A loop tyrosine lies among the largely helical residues of the binding site on the target, a zinc finger DksA/TraR C4-type domain-containing protein from Actinomycetes bacterium. Every structure and binding outcome described here was computed rather than measured.

Target sequence: MNNKHLKEFKDRLAIEKNRLEKELRLISKDSLEKSQSEMSGEHGYEDNAADMATTTFERERDESLVWNIKDMLNKINDSLSRIKEGTYGICSDCSQEISIERLEAIPYAENCLRCQSKKT

Starting 68-residue minibinder: SDKAKAISIARQILEAIRKGDDSSKFYSLVKKLTDVLPEASYYLHPVVEADDPEEKEEKAEELLKLLQ

Co-folded model of the target and the binder:
Amino acid sequence: MNNKHLKEFKDRLAIEKNRLEKELRLISKDSLEKSQSEMSGEHGYEDNAADMATTTFERERDESLVWNIKDMLNKINDSLSRIKEGTYGICSDCSQEISIERLEAIPYAENCLRCQSKKT
Amino acid sequence: SDKAKAISIARQILEAIRKGDDSSKFYSLVKKLTDVLPEASYYLHPVVEADDPEEKEEKAEELLKLLQ
């Protein structure tokens, strides 16, 4: 992989990292504000079953998104380190090159398609 | 709108998974979706990380639901 491609992938990874970090902060801020409201503003008589069900659904959805974002960030940070080390685009399992087509679609891919699809 | 385009592309991703289309078509559609709607990447993450076609299909159905 040439230096022009590496710079392009590095730039894409950096942009995505910044977007995901911002999204994570927004989700975390919203979750914290809801928790503080629940702690300080207990209103036993304004209970609304539909509102409580919606809040639970939103919390569970937000937790799933947070997990996805954190997993993506871990892989993006690893990919940025591999660019610095000169190992970007090498499958972590078999040491073969990851296809450019796969990397263009998934810049943070750590495995080639074969190792990703391999079953025990 | 960008969201409507993203939903259309996500349907094509689901169809490609269901038909067992080759990885080149799948990667092309994934890139198209993130080009149109960058925030779709974290909805796509479970789809691209799935190990087998059945799990990919399930996660692609979730992607479509989340975009709508």
């Amino acid at each position: 992989m040439n230096n022009k491609h590496l710079k392009e992938f590095k730039d894409r990874l950096a942009i995505e990292k910044n977007r995901l970090e911002k999204e994570l902060r927004l989700i975390s801020k919203d979750s914290l504000e809801k928790s503080q409201s629940e702690m300080s503003g207990e209103h036993g008589y304004e209970d609304n079953a539909a509102d409580m069900a919606t809040t639970t659904f939103e919390r569970e959805r937000d937790e799933s998104l947070v997990w996805n974002i954190k997993d993506m960030l871990n892989k993006i940070n690893d990919s940025l380190s591999r660019i610095k080390e000169g190992t970007y685009g090498i499958c972590s399992d078999c040491s073969q090159e990851i296809s450019i087509e796969r990397l263009e679609a998934i810049p943070y891919a750590e495995n080639c398609l074969r190792c990703q699809s391999k079953k025990t | 709108s960008d969201k409507a385009k993203a939903i259309s592309i996500a349907r094509q991703i689901l169809e490609a998974i269901r038909k067992g289309d080759d990885s080149s078509k799948f990667y092309s559609l994934v890139k198209k979706l993130t080009d149109v709607l960058p925030e779709a990447s974290y909805y796509l993450h479970p789809v691209v990380e799935a190990d087998d076609p059945e799990e990919k299909e399930e996660k692609a159905e979730e992607l479509l639901k989340l975009l709508q």

Initially, binder helix 2 lay against target Glu101, Arg102, Glu104, Ala105 and Ile106. From binder helix 3, His45 hydrogen-bonded to that target tyrosine, Tyr108, and to Asp71, while Tyr42 rested on a mostly hydrophobic patch. Each variant was made from, and compared with, the best design so far, termed the parent. All replacements were in the binder.

## Variant 1: p.Tyr27His

Tyr27, in helix 2, lay against target Glu101, Arg102, Ala105 and Ile106 and hydrogen-bonded to Arg102. With histidine there, the design was predicted to bind about as well, and the parent stayed. His27 kept all these contacts except Ile106, suggesting that a smaller polar aromatic ring could do the same job.

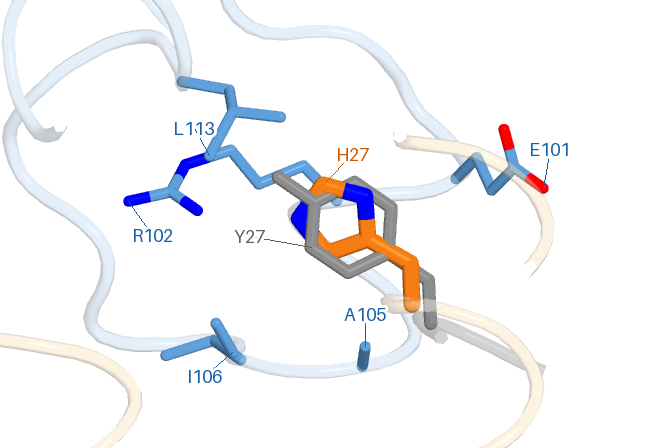
The p.Tyr27His replacement near target Glu101, Arg102, Ala105 and Ile106, with the old side chain gray, the new one orange and target residues blue. Here and below, any dashes link polar atoms that lie close in one sampled model; only those that persist from model to model count as bonds in the text.

## Variant 2: p.Tyr27Arg + p.Lys31Glu

Tyr27 was replaced together with Lys31, also in helix 2, which touched target Glu104 and lay near the like-charged Arg12. The pair was expected to hurt greatly and was dropped. The binder could not be placed reliably, so no contacts explained the result.

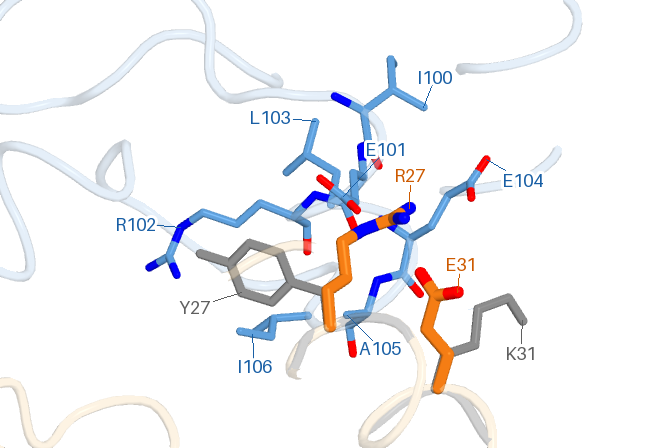
The p.Tyr27Arg + p.Lys31Glu variant laid onto the parent's pose, beside target Ile100 through Ile106.

## Variant 3: p.Val30Leu + p.Ala50Val

Val30 in helix 2 touched target Ala105, and loop residue Ala50 grazed target Gln116. The variant was predicted to bind worse and was set aside. Leu30 additionally reached target Ile106, Val50 had no lasting contact, and binder Asp51 met target Ser117. These changes did not account for the decline.

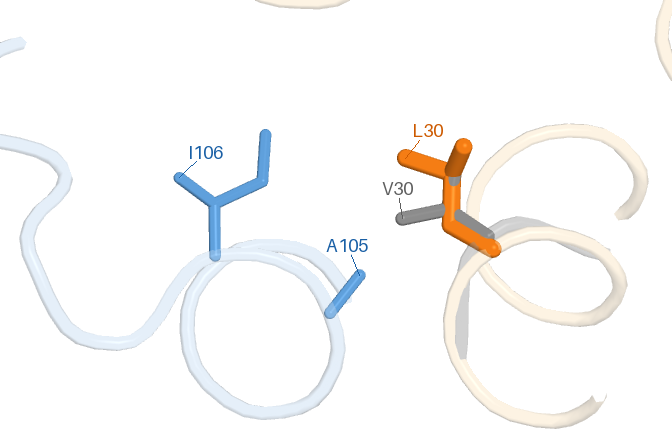
The p.Val30Leu replacement beside target Ala105 and Ile106.

## Variant 4: p.Glu49Met + p.Lys56Ala

Glu49 in helix 3 formed a salt bridge with target Lys75 and a backbone hydrogen bond with Gln116, but sat near the target's acidic Asp71. Lys56 in helix 4 had no stable contact. Together the replacements were expected to help, and this variant became the parent. Met49 lay against target Lys75 and Tyr108, Ala56 stayed unengaged, and binder Pro38, Ser41 and Tyr42 gained hydrogen bonds to target Arg19. Relief of repulsion from Asp71 may have outweighed the lost salt bridge, although neither replacement was tested alone.

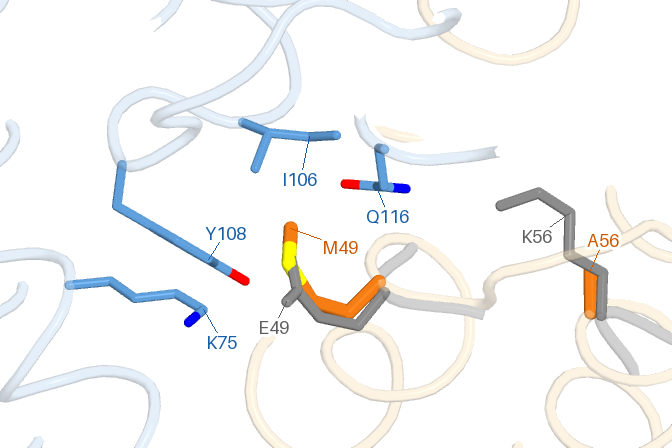
The p.Glu49Met + p.Lys56Ala replacements, with target Lys75, Ile106, Tyr108 and Gln116.

## Variant 5: p.Asp51Thr

Loop residue Asp51 touched target Lys119 and Thr120. The threonine variant was predicted to bind better and was carried forward. Thr51 retained only Lys119, and binder Tyr42 lost its contacts with target Arg19. Removing a negative charge may have suited this loop, but the contacts gave no clear reason.

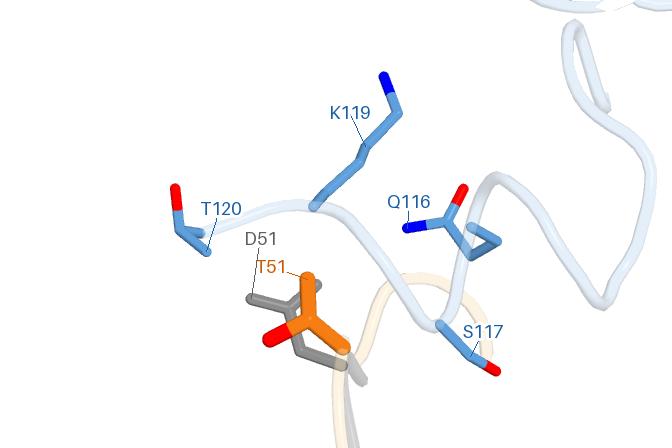
The p.Asp51Thr replacement near target Gln116, Ser117, Lys119 and Thr120.

## Variant 6: p.Ala40Val

Ala40 in helix 3 made no persistent contact with the target. Predicted binding was essentially unchanged, and alanine was kept. Val40 also stayed clear of the target, which probably explained the indifference.

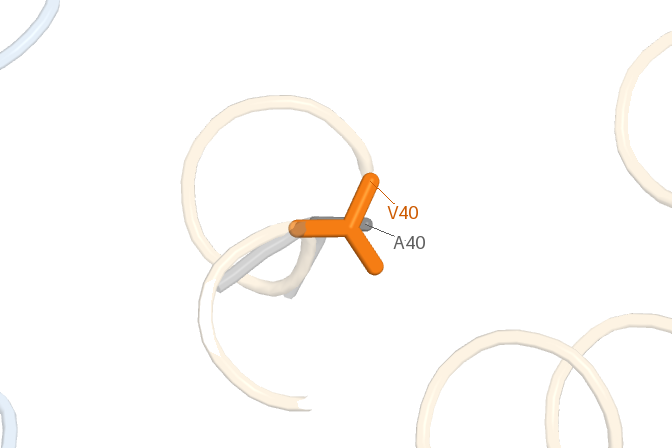
The p.Ala40Val replacement, with no target residue close enough to draw.

## Variant 7: p.Lys19Asn + p.Ser24Asp

Lys19 in helix 1 had no regular partner, whereas Ser24 in helix 2 hydrogen-bonded to target Glu101. The pair was expected neither to help nor to hurt, so the parent stood. Asn19 remained unengaged, and Asp24 lost the hydrogen bond while placing a like charge near Glu101. That bond therefore seemed to contribute little.

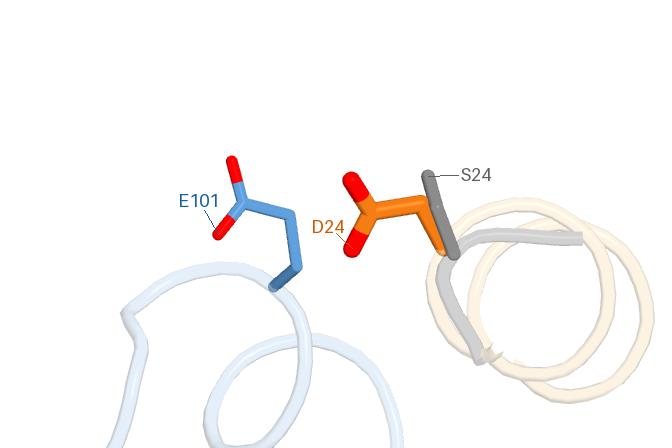
The p.Ser24Asp replacement beside target Glu101.

## Variant 8: p.Tyr27Trp + p.Lys31Ser

In the parent, Tyr27 touched target Glu101, Arg102 and Ala105, and Lys31 touched target Glu104. Much worse binding was predicted for the variant, which was discarded. Trp27 added target Ile106 but lacked the hydrogen bond to Arg102, while Ser31 only brushed Glu104 and Ala105. Binder Ser24 also lost its bond to Glu101. A poorer fit along helix 2, from either replacement, may have outweighed contacts gained elsewhere with target Leu113 and Arg19.

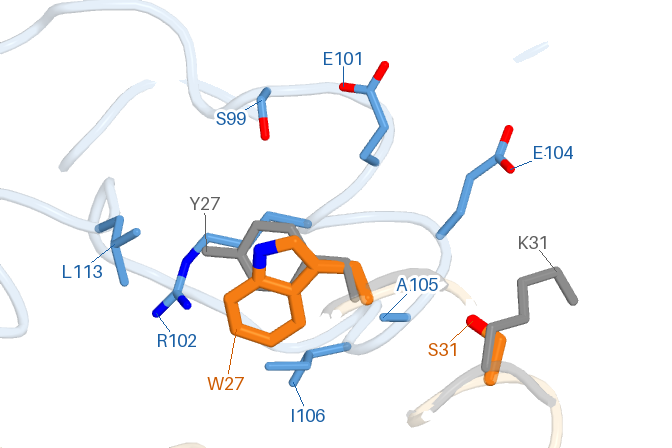
The p.Tyr27Trp + p.Lys31Ser replacements near target Glu101, Arg102, Glu104, Ala105 and Ile106.

## Variant 9: p.Met49Gln

Met49 now touched target Lys75 and made a backbone hydrogen bond with Gln116. Glutamine left predicted binding much the same and was not adopted. Gln49 kept only the backbone bond, implying that the absence of negative charge mattered more here than methionine's packing.

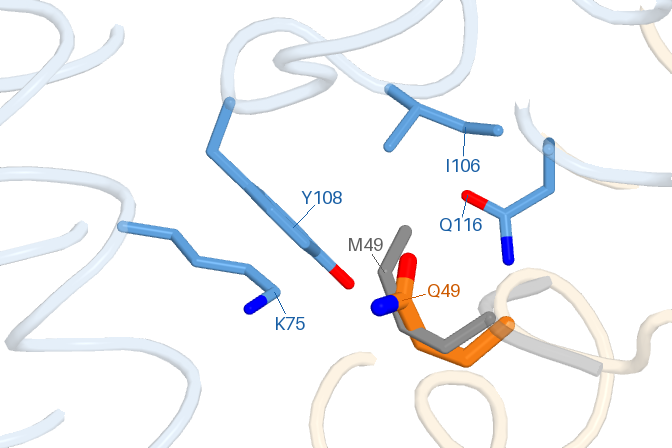
The p.Met49Gln replacement among target Lys75, Ile106, Tyr108 and Gln116.

## Variant 10: p.Tyr43Trp + p.Met49Asp

Within helix 3, Tyr43 rested on target Leu65 and Met49 on target Lys75. This combination was expected to hurt and was not kept. Trp43 still touched Leu65, while Asp49 formed a salt bridge with Lys75 close to target Asp71. Renewed repulsion was a plausible cause, although the bulkier tryptophan could have contributed.

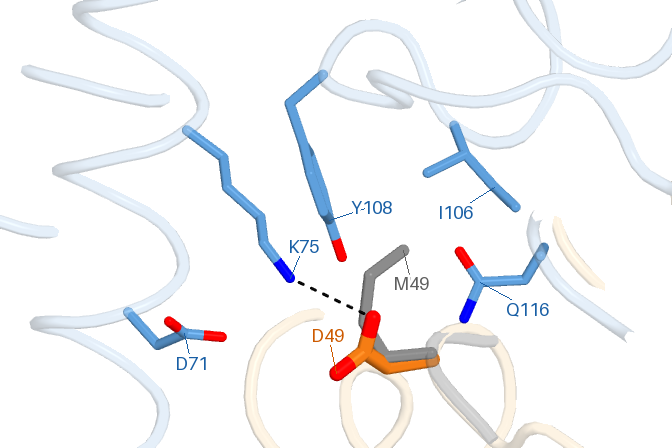
The p.Met49Asp replacement near target Asp71, Lys75, Tyr108 and Gln116.

## Variant 11: p.Lys31Glu + p.Val48Ile

Lys31 lay against target Glu104, and Val48 in helix 3 against target Ile106. The variant was predicted to bind far worse, leaving the parent in place. Ile48 kept its partner, whereas Glu31 touched target Glu104 and Ala105, bringing two acids together. Their repulsion was the likelier explanation, but crowding by isoleucine was not excluded.

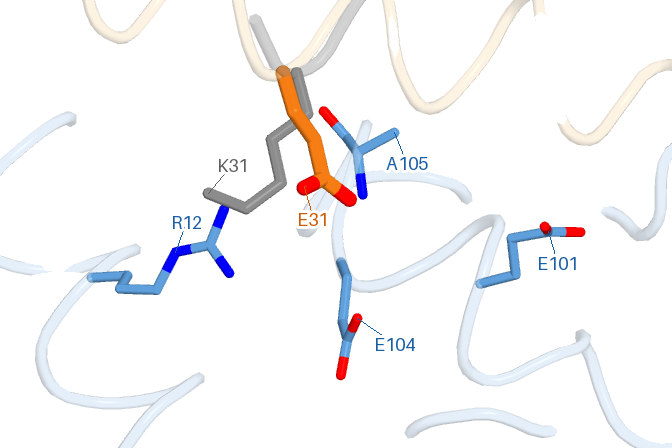
The p.Lys31Glu replacement with target Arg12, Glu101, Glu104 and Ala105.

## Variant 12: p.Met49Val + p.Ala50Glu

Met49 engaged target Lys75 and Gln116, and Ala50 skimmed the latter. These replacements were expected to hurt severely and were rejected. Val49 had no stable contact, while Glu50 formed a salt bridge with target Arg102 and touched Leu113. Binder Val30, Ser41 and His45 lost contacts with target Ala105, Glu16 and Lys75, respectively. The binder may have shifted, drawn by the new salt bridge or unsettled by valine, which favors helices less than methionine does.

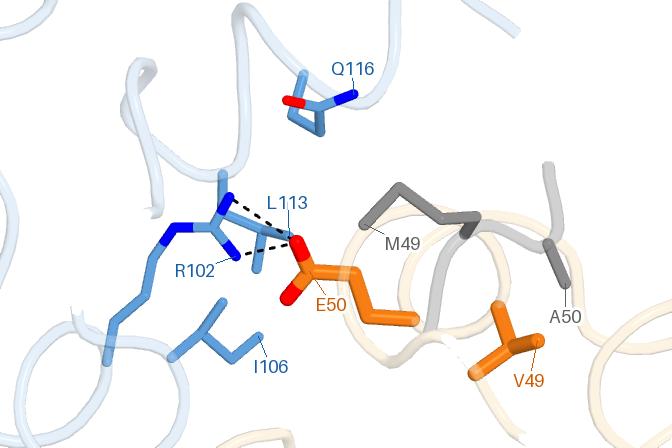
The p.Met49Val + p.Ala50Glu replacements, with the parent laid onto the new pose, near target Arg102, Ile106, Leu113 and Gln116.

## Variant 13: p.Tyr27Arg + p.Glu39Gln

Tyr27 hydrogen-bonded to target Arg102, while Glu39 in helix 3 had no consistent partner. Binding was predicted to be far worse, and the parent was retained. No dependable pose emerged. Because variant 2 shared both this result and Arg27, a positive charge in place of the ring beside target Arg102 was the probable cause.

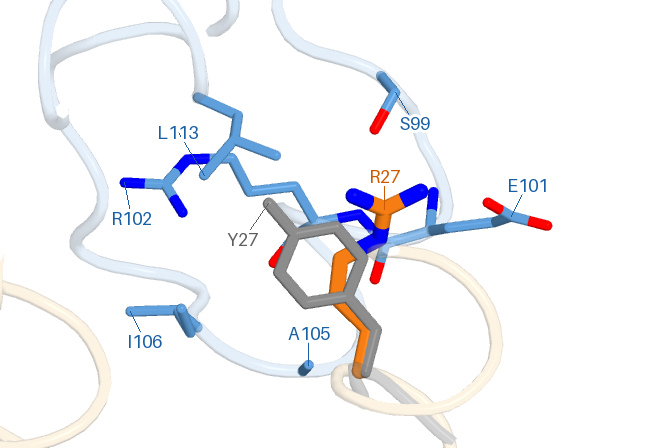
The p.Tyr27Arg replacement laid onto the parent's pose, near target Glu101, Arg102, Ala105 and Ile106.

## Variant 14: p.Thr34Leu + p.Asp52Ser

Neither Thr34 in helix 2 nor loop residue Asp52 consistently touched the target. The resulting design was predicted to bind better and became the parent. Leu34 just reached target Ala105, Ser52 remained unengaged, and binder Lys31 no longer lay near target Arg12. Reduced repulsion or a little hydrophobic contact may have contributed, but neither replacement could be credited individually.

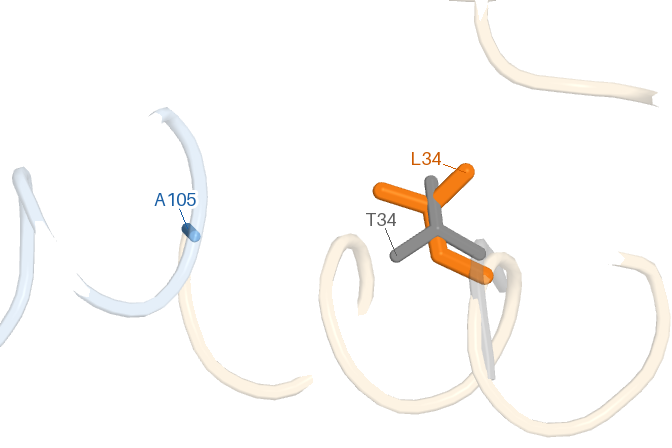
The p.Thr34Leu replacement beside target Ala105.

## Variant 15: p.Tyr42Trp

Tyr42 in helix 3 nestled against target Leu20, Glu23, Leu65 and Ile69, with a hydrogen bond to Glu23 and a backbone one to Asn68. Tryptophan was expected to hurt, so tyrosine stayed. Trp42 preserved the packing but lost both bonds, suggesting that this patch favored the size and hydroxyl of tyrosine.

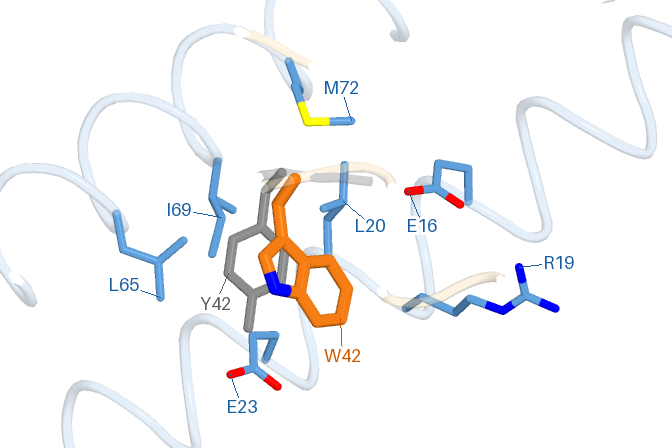
The p.Tyr42Trp replacement among target Leu20, Glu23, Leu65 and Ile69.

## Variant 16: p.Met49Glu + p.Leu66Ala

Met49 contacted target Lys75, Tyr108 and Gln116, and Leu66 in helix 4 leaned on target Arg61 and Leu65. The variant was predicted to bind worse and was dropped. Glu49 regained the Lys75 salt bridge along with its proximity to target Asp71, and Ala66 fell out of contact. Binder Lys31 again approached target Arg12. Repulsion, lost packing or both probably outweighed hydrogen bonds regained with target Arg19.

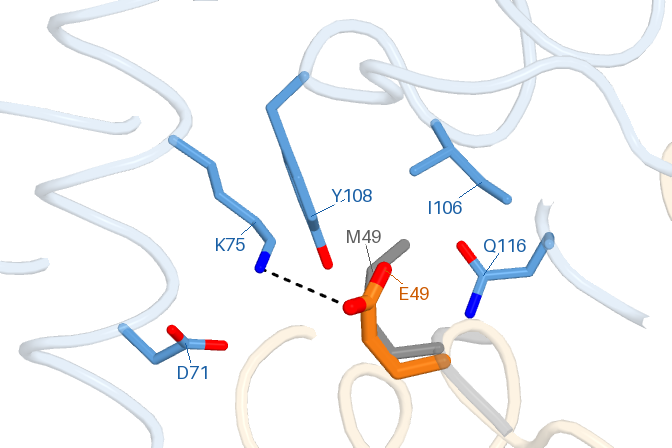
The p.Met49Glu replacement near target Asp71, Lys75, Tyr108 and Gln116.

## Final design and target preferences

Variant 14 was the best overall and was predicted to bind far better than the starting design. It carried p.Thr34Leu + p.Glu49Met + p.Asp51Thr + p.Asp52Ser + p.Lys56Ala.

Final sequence: SDKAKAISIARQILEAIRKGDDSSKFYSLVKKLLDVLPEASYYLHPVVMATSPEEAEEKAEELLKLLQ

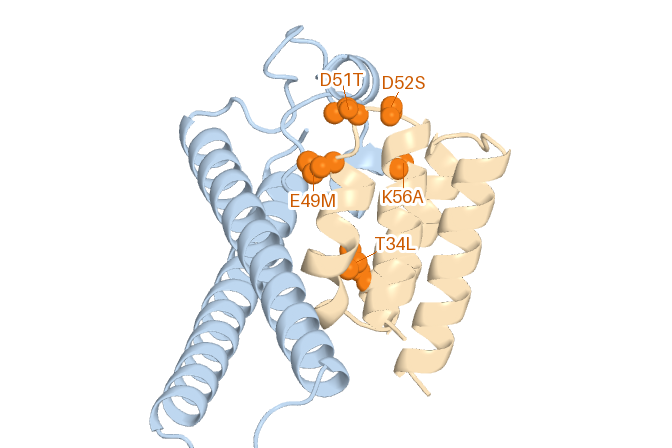
The final complex, with the target pale blue, the binder pale orange and side chains that differ from the start as orange spheres.

The predictions favored an interface carried by binder helices 2 and 3, with tyrosine at 42, a hydrogen-bonding tyrosine or histidine at 27, and lysine at 31 beside target Glu104. They preferred uncharged methionine or glutamine at binder position 49, threonine over aspartate at 51, and Leu34 with Ser52 as a pair. Binder His45, never varied, bridged target Asp71 and Tyr108, while binder Val30, Tyr43, Val48 and Leu66 supplied hydrophobic contact.

Predicted binding suffered in designs with acids at binder positions 31, 49 or 50, arginine at 27, or tryptophan at 27 or 42, although only Trp42 was tested alone. Overall, the models favored keeping binder acids away from target Asp71 and Glu104, even at the cost of a salt bridge, and preserving hydrogen-bonded rings over enlarging them.